# A nanobody against formylmethanofuran dehydrogenase subunit G

The starting design is a nanobody that rests against helices and loops of formylmethanofuran dehydrogenase subunit G from Methanosarcinaceae. Every structure and change in binding described here is computed, not measured.

Target sequence: MVKADKKNKKIVQSEKCIGCGICYSVCPVNAKLMKKDDFDPETAELAIRIIDGVAIISDDVCIRCGACSKICPVESLTLVELETATA

Starting binder sequence: QLQLVESGGGLVQAGGSLRLSCTASGSIYAGGWFRQGPGKEREFVASINAEVGVTYYADSVKGRFTISRDNAKNTLYLQMNSLKSEDTAVYYCAAVRMLYEYDYEMHWGKGTRVTVSS

Co-folded model of the target and the binder:
């Protein structure tokens, strides 16, 4: 039985995204990386990247905290519950 | 509350330049410019992370507009070159204030008008 409901959440993006990068700035994973002296936006293991004008969320790195969805000025990002069935 | 004051808008001929300023009453963690043209939805123009200086631009303004910041003055700038009539809009400053580590609020200015005549 899975008791950690937060493990079954995901950030989902709609087509409303405008590429502004505010989610990139507020993501705690990204913010921690940005504090490092050797930070390189091209190689850092960021949870959110802006690629071709669209925010791309790395599911493996994302901690599913919802900060990006709360700050998004166009409400493109939402924190949603995934189905709990595992393979 | 973070107060934002925009300035620098006005009337300019196509091909001309303007510089917009947005001064905040406190520190800016990240921010940007948005615009709303006549009969159009508000659209993104440019953004900057004030801590590391990473910038993003809408495709329609790349190569013509430059966002910058002066952290000591709590100010964002938008340098607009090679202006086109399609750039006519009310330009809004948006700024993200960091309340505590990882605790943020977004604030919006009242806007400044830019009119580009052909």
């Amino acid at each position: 039985m899975v008791k950690a409901d937060k493990k079954n959440k995901k950030i989902v993006q709609s087509e409303k995204c405008i590429g502004c990068g505010i989610c990139y700035s507020v993501c705690p994973v990204n913010a921690k990386l940005m504090k490092k002296d050797d930070f390189d936006p091209e190689t850092a293991e960021l949870a959110i990247r802006i690629i071709d004008g669209v925010a791309i969320i790395s599911d493996d790195v994302c901690i599913r905290c919802g900060a990006c969805s709360k700050i998004c000025p166009v409400e493109s990002l939402t924190l949603v519950e995934l189905e709990t069935a595992t393979a | 509350q973070l107060q934002l004051v925009e300035s620098g808008g006005g009337l300019v001929q196509a091909g001309g330049s303007l510089r917009l300023s947005c001064t905040a009453s406190g520190s800016i963690y990240a921010g940007g410019w948005f615009r709303q043209g006549p009969g159009k939805e508000r659209e993104f123009v440019a953004s900057i992370n004030a801590e590391v200086g990473v910038t993003y631009y809408a495709d329609s303004v790349k190569g013509r507009f430059t966002i910058s910041r002066d952290n000591a003055k709590n100010t964002l700038y938008l340098q607009m070159n090679s202006l086109k009539s399609e750039d006519t809009a009310v330009y809004y400053c948006a700024a993200v204030r960091m309340l505590y580590e990882y605790d943020y609020e977004m604030h919006w200015g009242k806007g400044t008008r830019v009119t580009v005549s052909s």

Numbering is sequential along each chain and follows no antibody scheme. The binder's Phe34 and Phe44 cover the target loop from Ile18 to Cys20, and its Ser47 hydrogen-bonds to the Cys20 backbone. Binder Tyr29 and Asn49 hydrogen-bond to target Ser25. Nearby, binder Val52 meets target Met34, Val54 meets target Tyr24 and Pro41, and Tyr56 meets target Gly21 and Ile50.

Further along the binder, Glu101 forms a salt bridge with target Lys35, Tyr102 lies against target Pro28 and Ala31, and Tyr104 against target Val26. Binder Met106 spans target Ile22, Ile71 and Pro73, sharing that proline with binder Trp108. Each step is compared with the baseline, the best design so far.

Step 1. Arg97Glu is predicted to render the binder neither more nor less potent at binding the target. Neither side chain holds a lasting contact with the target, which probably explains why reversing the charge matters so little. The swap is not kept.

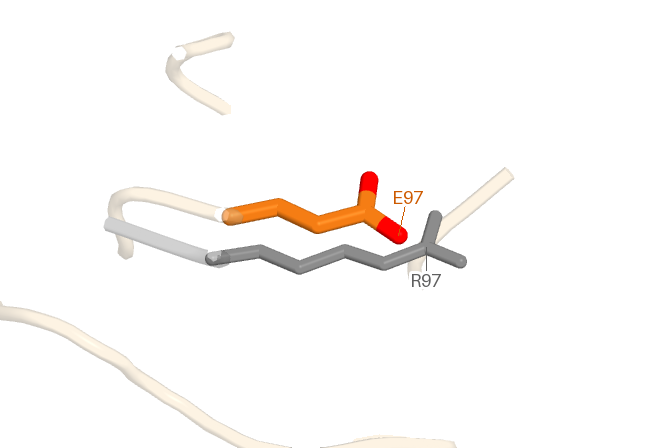
Arg97Glu, with no target residue near enough to draw; close-ups show old side chains in gray, new ones in orange and target residues in blue. Throughout, dashed lines are the polar contacts of just the one model drawn; only those that persist from model to model count as bonds in the text.

Step 2. The Tyr102Leu+Tyr104Ile+Glu105Leu+Met106Val variant is expected to show far weaker binding than the baseline. The swaps replace the rings lying on target Val26, Pro28 and Ala31 and shorten the side chain reaching target Ile22, Ile71 and Pro73. The variant cannot be placed reliably on the target, so its contacts are unknown and no single swap can be blamed.

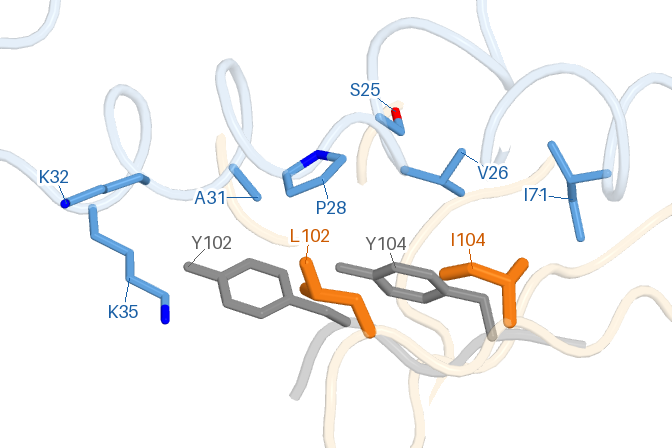
Tyr102Leu+Tyr104Ile, overlaid on the earlier design's pose, near target Val26, Pro28, Ala31 and Ile71.

Step 3. After Ala30Tyr+Val52Phe+Tyr102Phe+Glu105Phe, the modelled interface is less stable. Binder Tyr30 gains a hydrogen bond to the target's Cys20 backbone and packs against its Ile22 and Ser25, while Phe52 stays on target Met34. However, binder Phe102 loses target Ala31, and the salt bridge to target Lys35 disappears. The net result hides what each swap contributes.

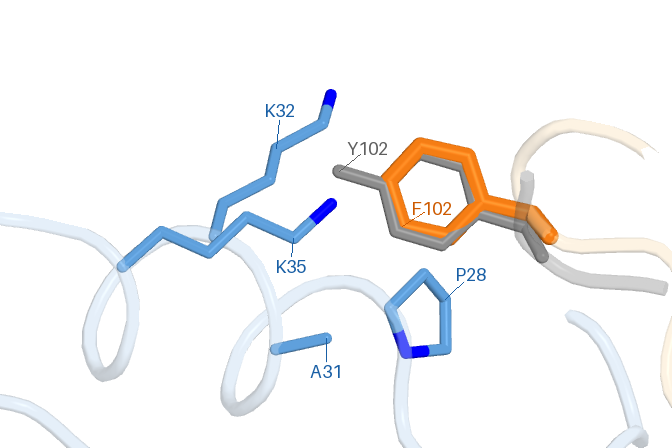
Tyr102Phe beside target Pro28, Ala31, Lys32 and Lys35.

Step 4. For Ala30Gln+Asn49Ser+Tyr102Gln+Met106Ile, predicted affinity is down. Binder Gln30 gains a hydrogen bond to target Ser25, but the shorter Ser49 gives one up. Binder Gln102 loses target Ala31, and Ile106 holds target Ile71 without reaching Ile22 or Pro73. The thinner nonpolar packing may outweigh what glutamine adds at position 30.

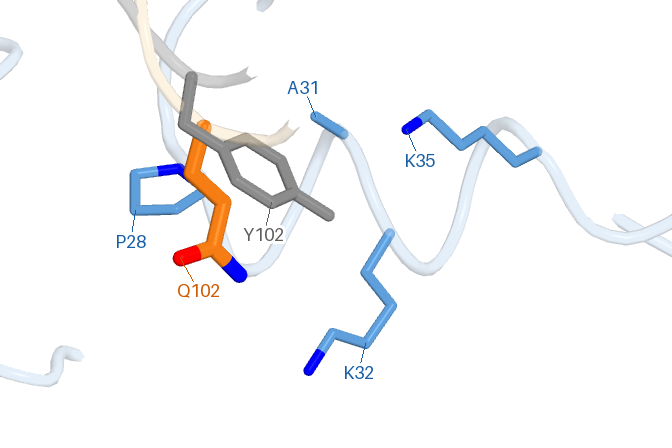
Tyr102Gln beside target Pro28, Ala31, Lys32 and Lys35.

Step 5. Val52Tyr renders the binder less potent in the prediction. Tyrosine lies against target Met34 just as valine does, so the contacts do not explain the loss. A large ring with a polar tip may be harder to accommodate here.

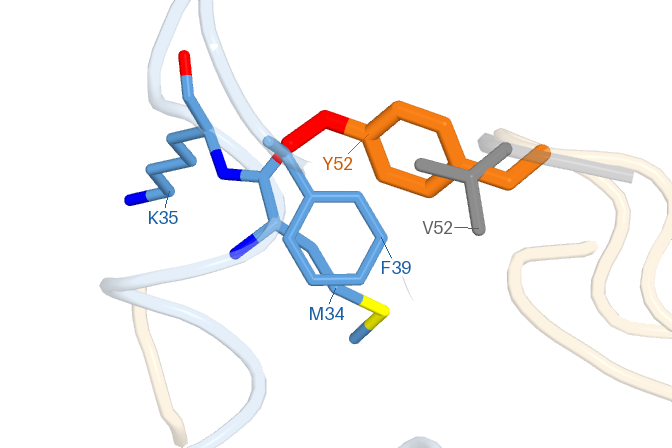
Val52Tyr with target Met34, Lys35 and Phe39.

Step 6. The Glu101Gln variant is expected to bind on par with the baseline. The neutral amide only grazes target Lys35, where glutamate forms a salt bridge. That bridge therefore seems to be worth little, as is common when water competes for both charges. The baseline is unchanged.

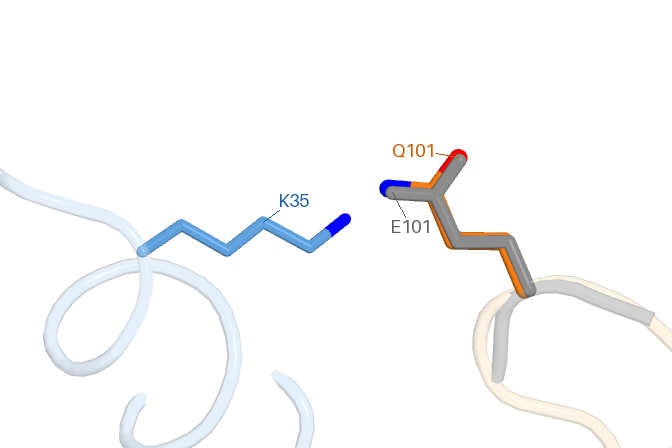
Glu101Gln with target Lys35.

Step 7. The computed interface after Tyr104Ile is about as stable as before. Isoleucine leaves target Val26 and merely brushes target Lys70 and Ile71, while binder Val96 picks up packing on target Val26 and Ile71. This may offset the losses, which include the salt bridge. The swap is not carried forward.

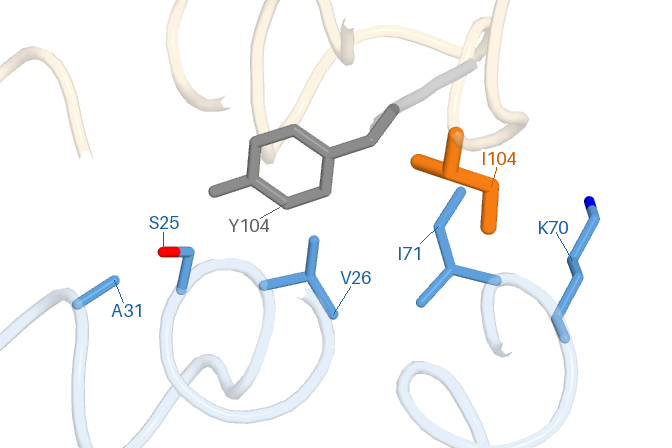
Tyr104Ile near target Val26, Lys70 and Ile71.

Step 8. With Tyr56Phe, predicted affinity goes up. The ring keeps target Gly21 and Ile50 and adds target Cys20 and Tyr24, although binder Phe34 loses target Cys20 and Trp108 loses target Pro73. Burying a hydroxyl without a partner is costly, so removing it plausibly lets the ring settle into this largely nonpolar patch. This variant becomes the baseline.

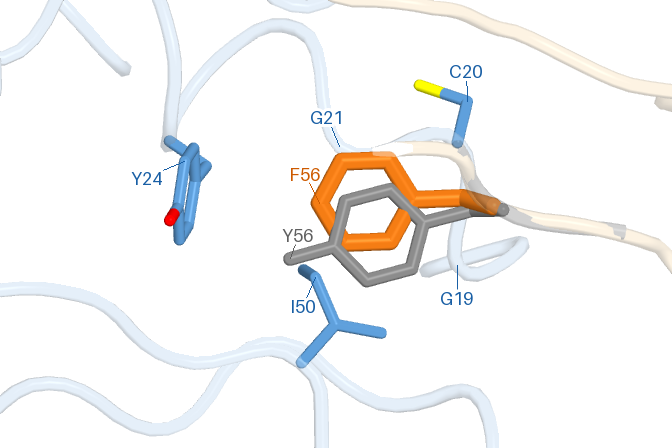
Tyr56Phe among target Cys20, Gly21, Tyr24 and Ile50.

Step 9. Glu51Asp+Val54Ile+Phe56Tyr+Arg97Glu is predicted to make the binder less potent. Binder positions 51 and 97 have no stable hold on the target before or after. Binder Ile54 loses target Pro41, and the restored Tyr56 loses target Tyr24. The latter agrees with step 8, though either change could contribute.

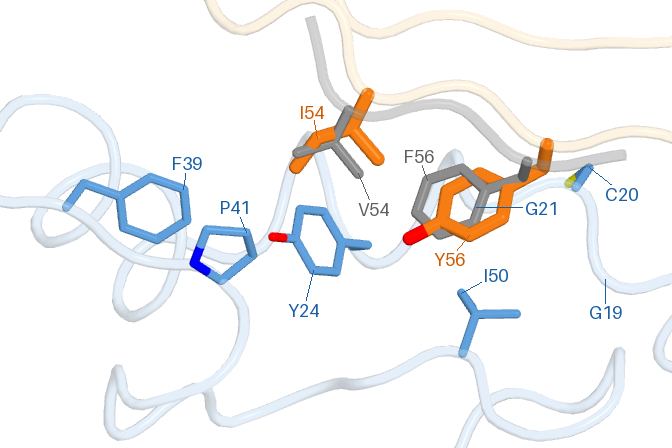
Phe56Tyr+Val54Ile with target Gly21, Tyr24, Pro41 and Ile50.

Step 10. The Val54Tyr variant is expected to bind more weakly than the baseline. Tyrosine retains valine's partners, target Tyr24 and Pro41, but binder Tyr29 and Asn49 both lose their hydrogen bonds to target Ser25. The extra bulk apparently shifts the binder enough to disturb polar contacts elsewhere.

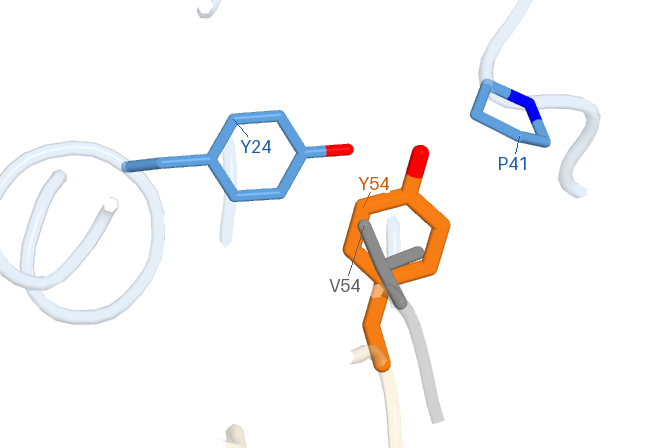
Val54Tyr with target Tyr24 and Pro41.

Step 11. After Ala30Tyr+Tyr104Glu+Glu105Trp+Met106Leu, the modelled interface is more stable. Where alanine scarcely reaches target Ser25, Tyr30 covers target Gly21, Ile22 and Ser25 and hydrogen-bonds to the Cys20 backbone. Binder Leu106 keeps target Ile22 and exchanges Ile71 for Pro73. Binder Glu104 and Trp105 only skim target Ile71, while Leu99 takes over target Val26 from the departed tyrosine. Tyr30 is the most visible gain, but it also features in step 3, so the credit belongs to the set. All four swaps enter the baseline.

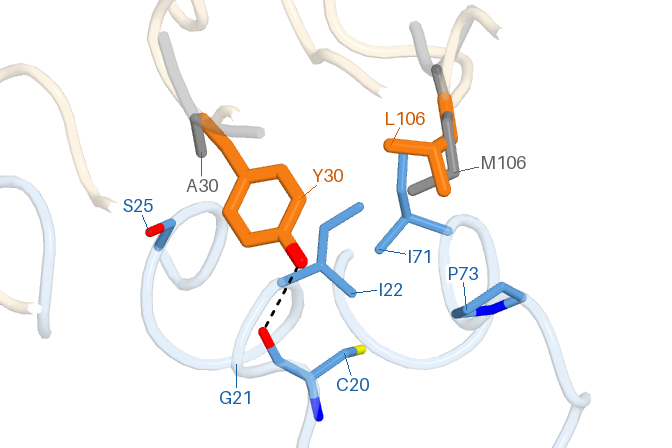
Met106Leu+Ala30Tyr with target Cys20, Ile22, Ser25, Ile71 and Pro73.

Step 12. Tyr30Phe leaves the binder with lower predicted potency. The ring still covers target Gly21, Ile22 and Ser25, but it cannot hydrogen-bond to the target's Cys20 backbone. This swap isolates the hydroxyl and suggests that its bond matters. The same group that seems a burden at binder position 56 appears useful here, where it has a partner.

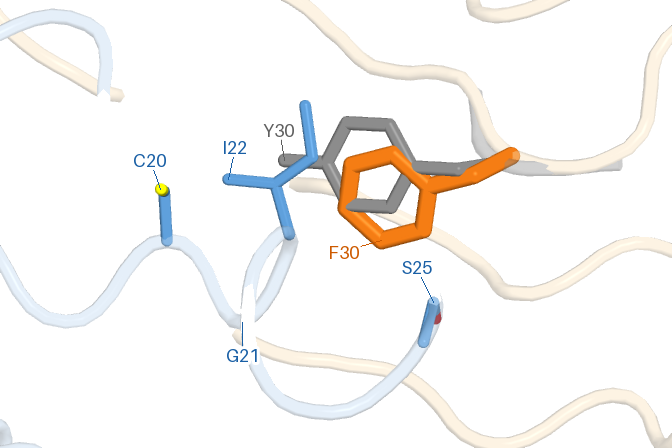
Tyr30Phe with target Cys20, Gly21, Ile22 and Ser25.

Step 13. The Tyr29Ile+Tyr30Ala+Phe56Tyr+Leu99Pro variant is expected to show weaker binding than the baseline. Binder positions 29 and 30 give up their hydrogen bonds to the target backbone, and Tyr56 loses target Tyr24 while gaining Cys20. Binder Ile29 finds target Val26 as Pro99 leaves it, which apparently cannot make up for the other losses.

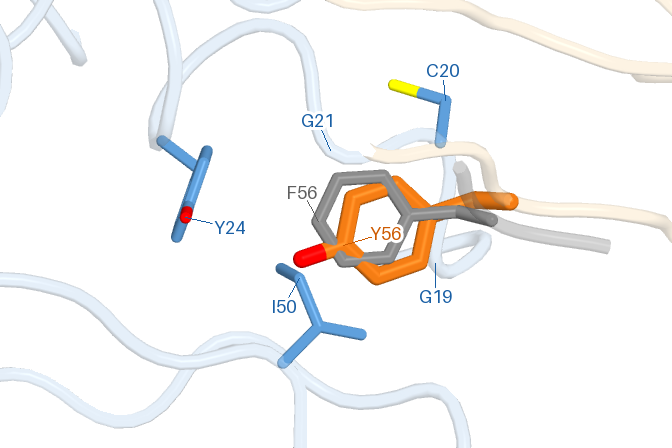
Phe56Tyr near target Cys20, Gly21, Tyr24 and Ile50.

Step 14. The interface after Val54Leu is computed to be less stable. Leucine keeps target Tyr24 but loses Pro41, and binder Asn49 parts from target Met34. Both side chains are nonpolar, so shape is the likely issue: compact valine seems to fit where larger residues do not.

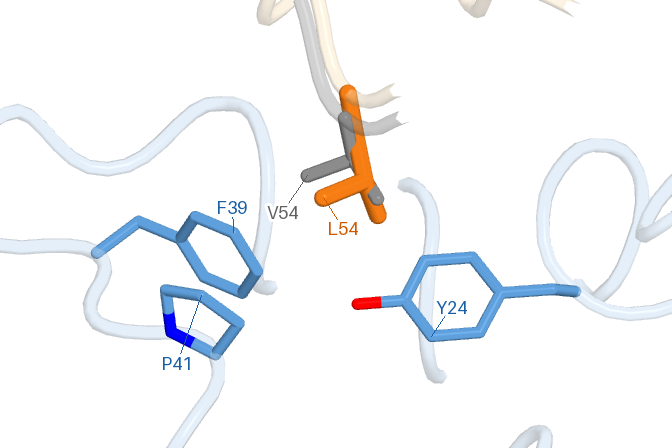
Val54Leu with target Tyr24, Phe39 and Pro41.

Step 15. With Tyr29Ser, predicted affinity falls. Tyrosine lies on target Ser25 and bonds to its backbone, whereas serine hardly reaches it. A new salt bridge from binder Glu51 to target Lys35, and packing of binder Val96 on target Val26 and Ile71, do not compensate. The hydroxyl probably needs the ring to carry it into place.

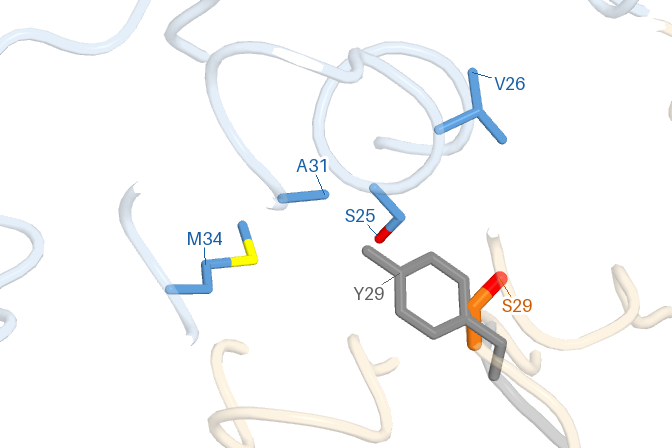
Tyr29Ser with target Ser25, Val26, Ala31 and Met34.

Step 16. Asn49Ser+Glu51Ile+Trp105Val+Leu106Arg is predicted to render the binder far less potent. Binder Ser49 loses both the hydrogen bond to target Ser25 and the contact with target Met34. There are gains: Ile51 meets target Met34 and Lys35, Val105 meets target Ile71, and Arg106 bonds to that residue's backbone. Yet arginine abandons target Ile22 and brings a charge onto a nonpolar surface, a possible cost that cannot be separated from the loss at position 49.

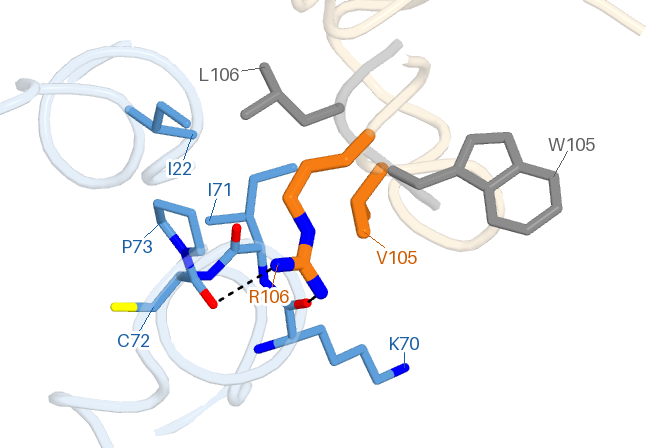
Leu106Arg+Trp105Val with target Ile22, Lys70, Ile71 and Pro73.

Step 17. The Tyr29Ser+Asn49Tyr+Phe56Leu+Glu104Tyr variant is expected to bind far more weakly than the baseline. Binder Tyr49 bonds to the target's Gly21 backbone and lies over its Tyr24 and Ser25, and Tyr104 regains target Val26. Meanwhile, binder Ser29 loses its grip on target Ser25, Leu56 retains only target Ile50, and Val54 leaves target Tyr24. The new rings may be displacing existing contacts more than adding to them.

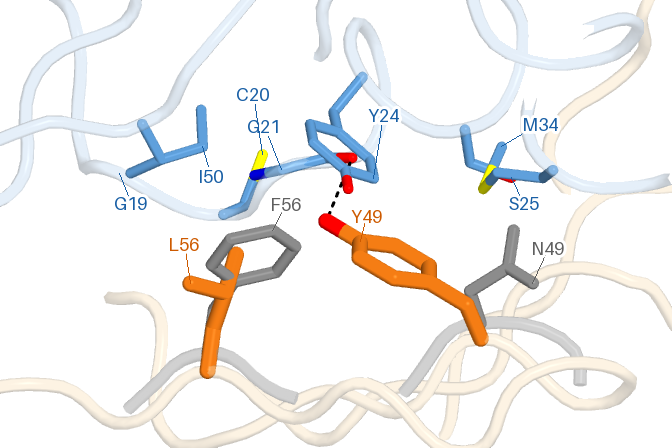
Phe56Leu+Asn49Tyr with target Gly21, Tyr24, Ser25 and Ile50.

Step 18. After Tyr30Ile+Val52Asp+Phe56Ile+Trp105Phe, the modelled interface is far less stable. No trustworthy binding arrangement emerges, so only the old contacts offer clues. Binder Ile30 lacks the hydroxyl that bonds to target Cys20, Asp52 puts a charge where valine meets target Met34 and Phe39, and Ile56 removes the ring from target Gly21, Tyr24 and Ile50. Any of these could contribute.

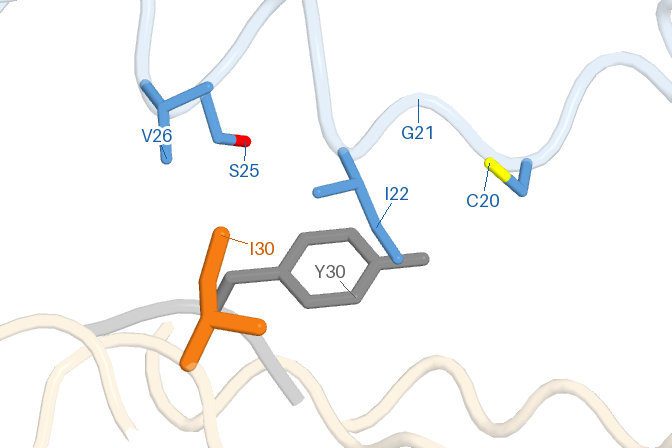
Tyr30Ile near target Cys20, Gly21, Ile22 and Ser25.

Step 19. For Tyr30Ala+Phe56Tyr+Glu104Tyr+Leu106Met, predicted affinity is sharply down. Binder Ala30 forfeits the ring's packing and its bond to target Cys20, Tyr56 loses target Tyr24, and Met106 trades target Pro73 for Ile71. Binder Tyr104 does not recover target Val26. The variant differs from the start only by Trp105, so that residue alone seems unable to sustain the gains.

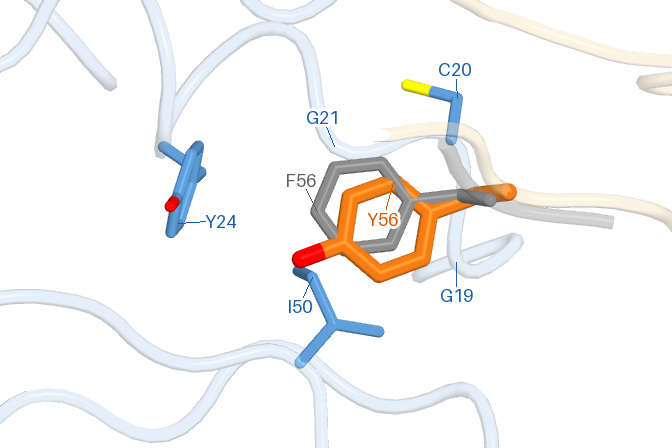
Phe56Tyr among target Gly19, Cys20, Gly21, Tyr24 and Ile50.

The best design overall is the baseline from step 11, which carries Ala30Tyr+Tyr56Phe+Tyr104Glu+Glu105Trp+Met106Leu. It is predicted to bind far better than the start, with moderate confidence in the modelled interface.

Final binder sequence: QLQLVESGGGLVQAGGSLRLSCTASGSIYYGGWFRQGPGKEREFVASINAEVGVTFYADSVKGRFTISRDNAKNTLYLQMNSLKSEDTAVYYCAAVRMLYEYDEWLHWGKGTRVTVSS

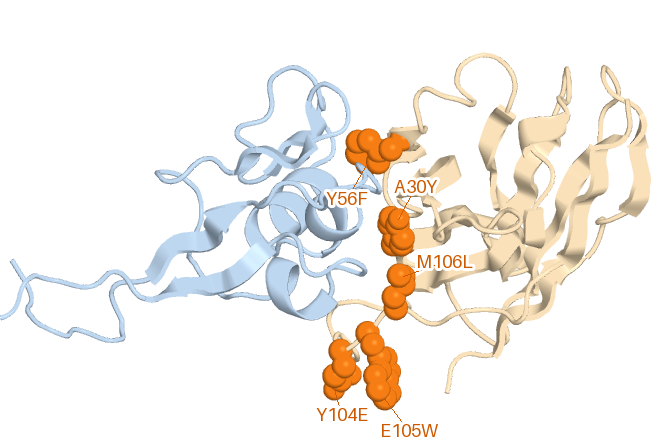
The final complex, with the target in pale blue, the binder in pale orange and side chains that differ from the start as orange spheres.

The predictions favor a binder that covers the target from Ile18 to Val26 with close packing and well-placed hydrogen bonds. Tyrosine is preferred at binder positions 29 and 30, where it reaches the backbone of target Ser25 and Cys20, respectively. Position 56 does best with phenylalanine, a ring without a hydroxyl, against target Gly21, Tyr24 and Ile50. Compact valine suits position 52, beside target Met34 and Phe39, and position 54, beside target Tyr24 and Pro41. Single swaps support each of these preferences.

The case for binder Asn49 at target Ser25, and for nonpolar Leu106 at target Ile22 and Pro73, rests on combined swaps and is less certain. Binder Phe34, Phe44, Ser47 and Val96 also contact the target but are never varied, and Leu99 covers target Val26. Binder positions 97, 101 and 104 each tolerate the single swap tried.

The predictions argue against extra bulk at binder positions 52 and 54, a short side chain at 29, removing the hydroxyl at 30 or adding one at 56. More tentatively, they disfavor charge at 52 or 106, where the target offers a nonpolar surface.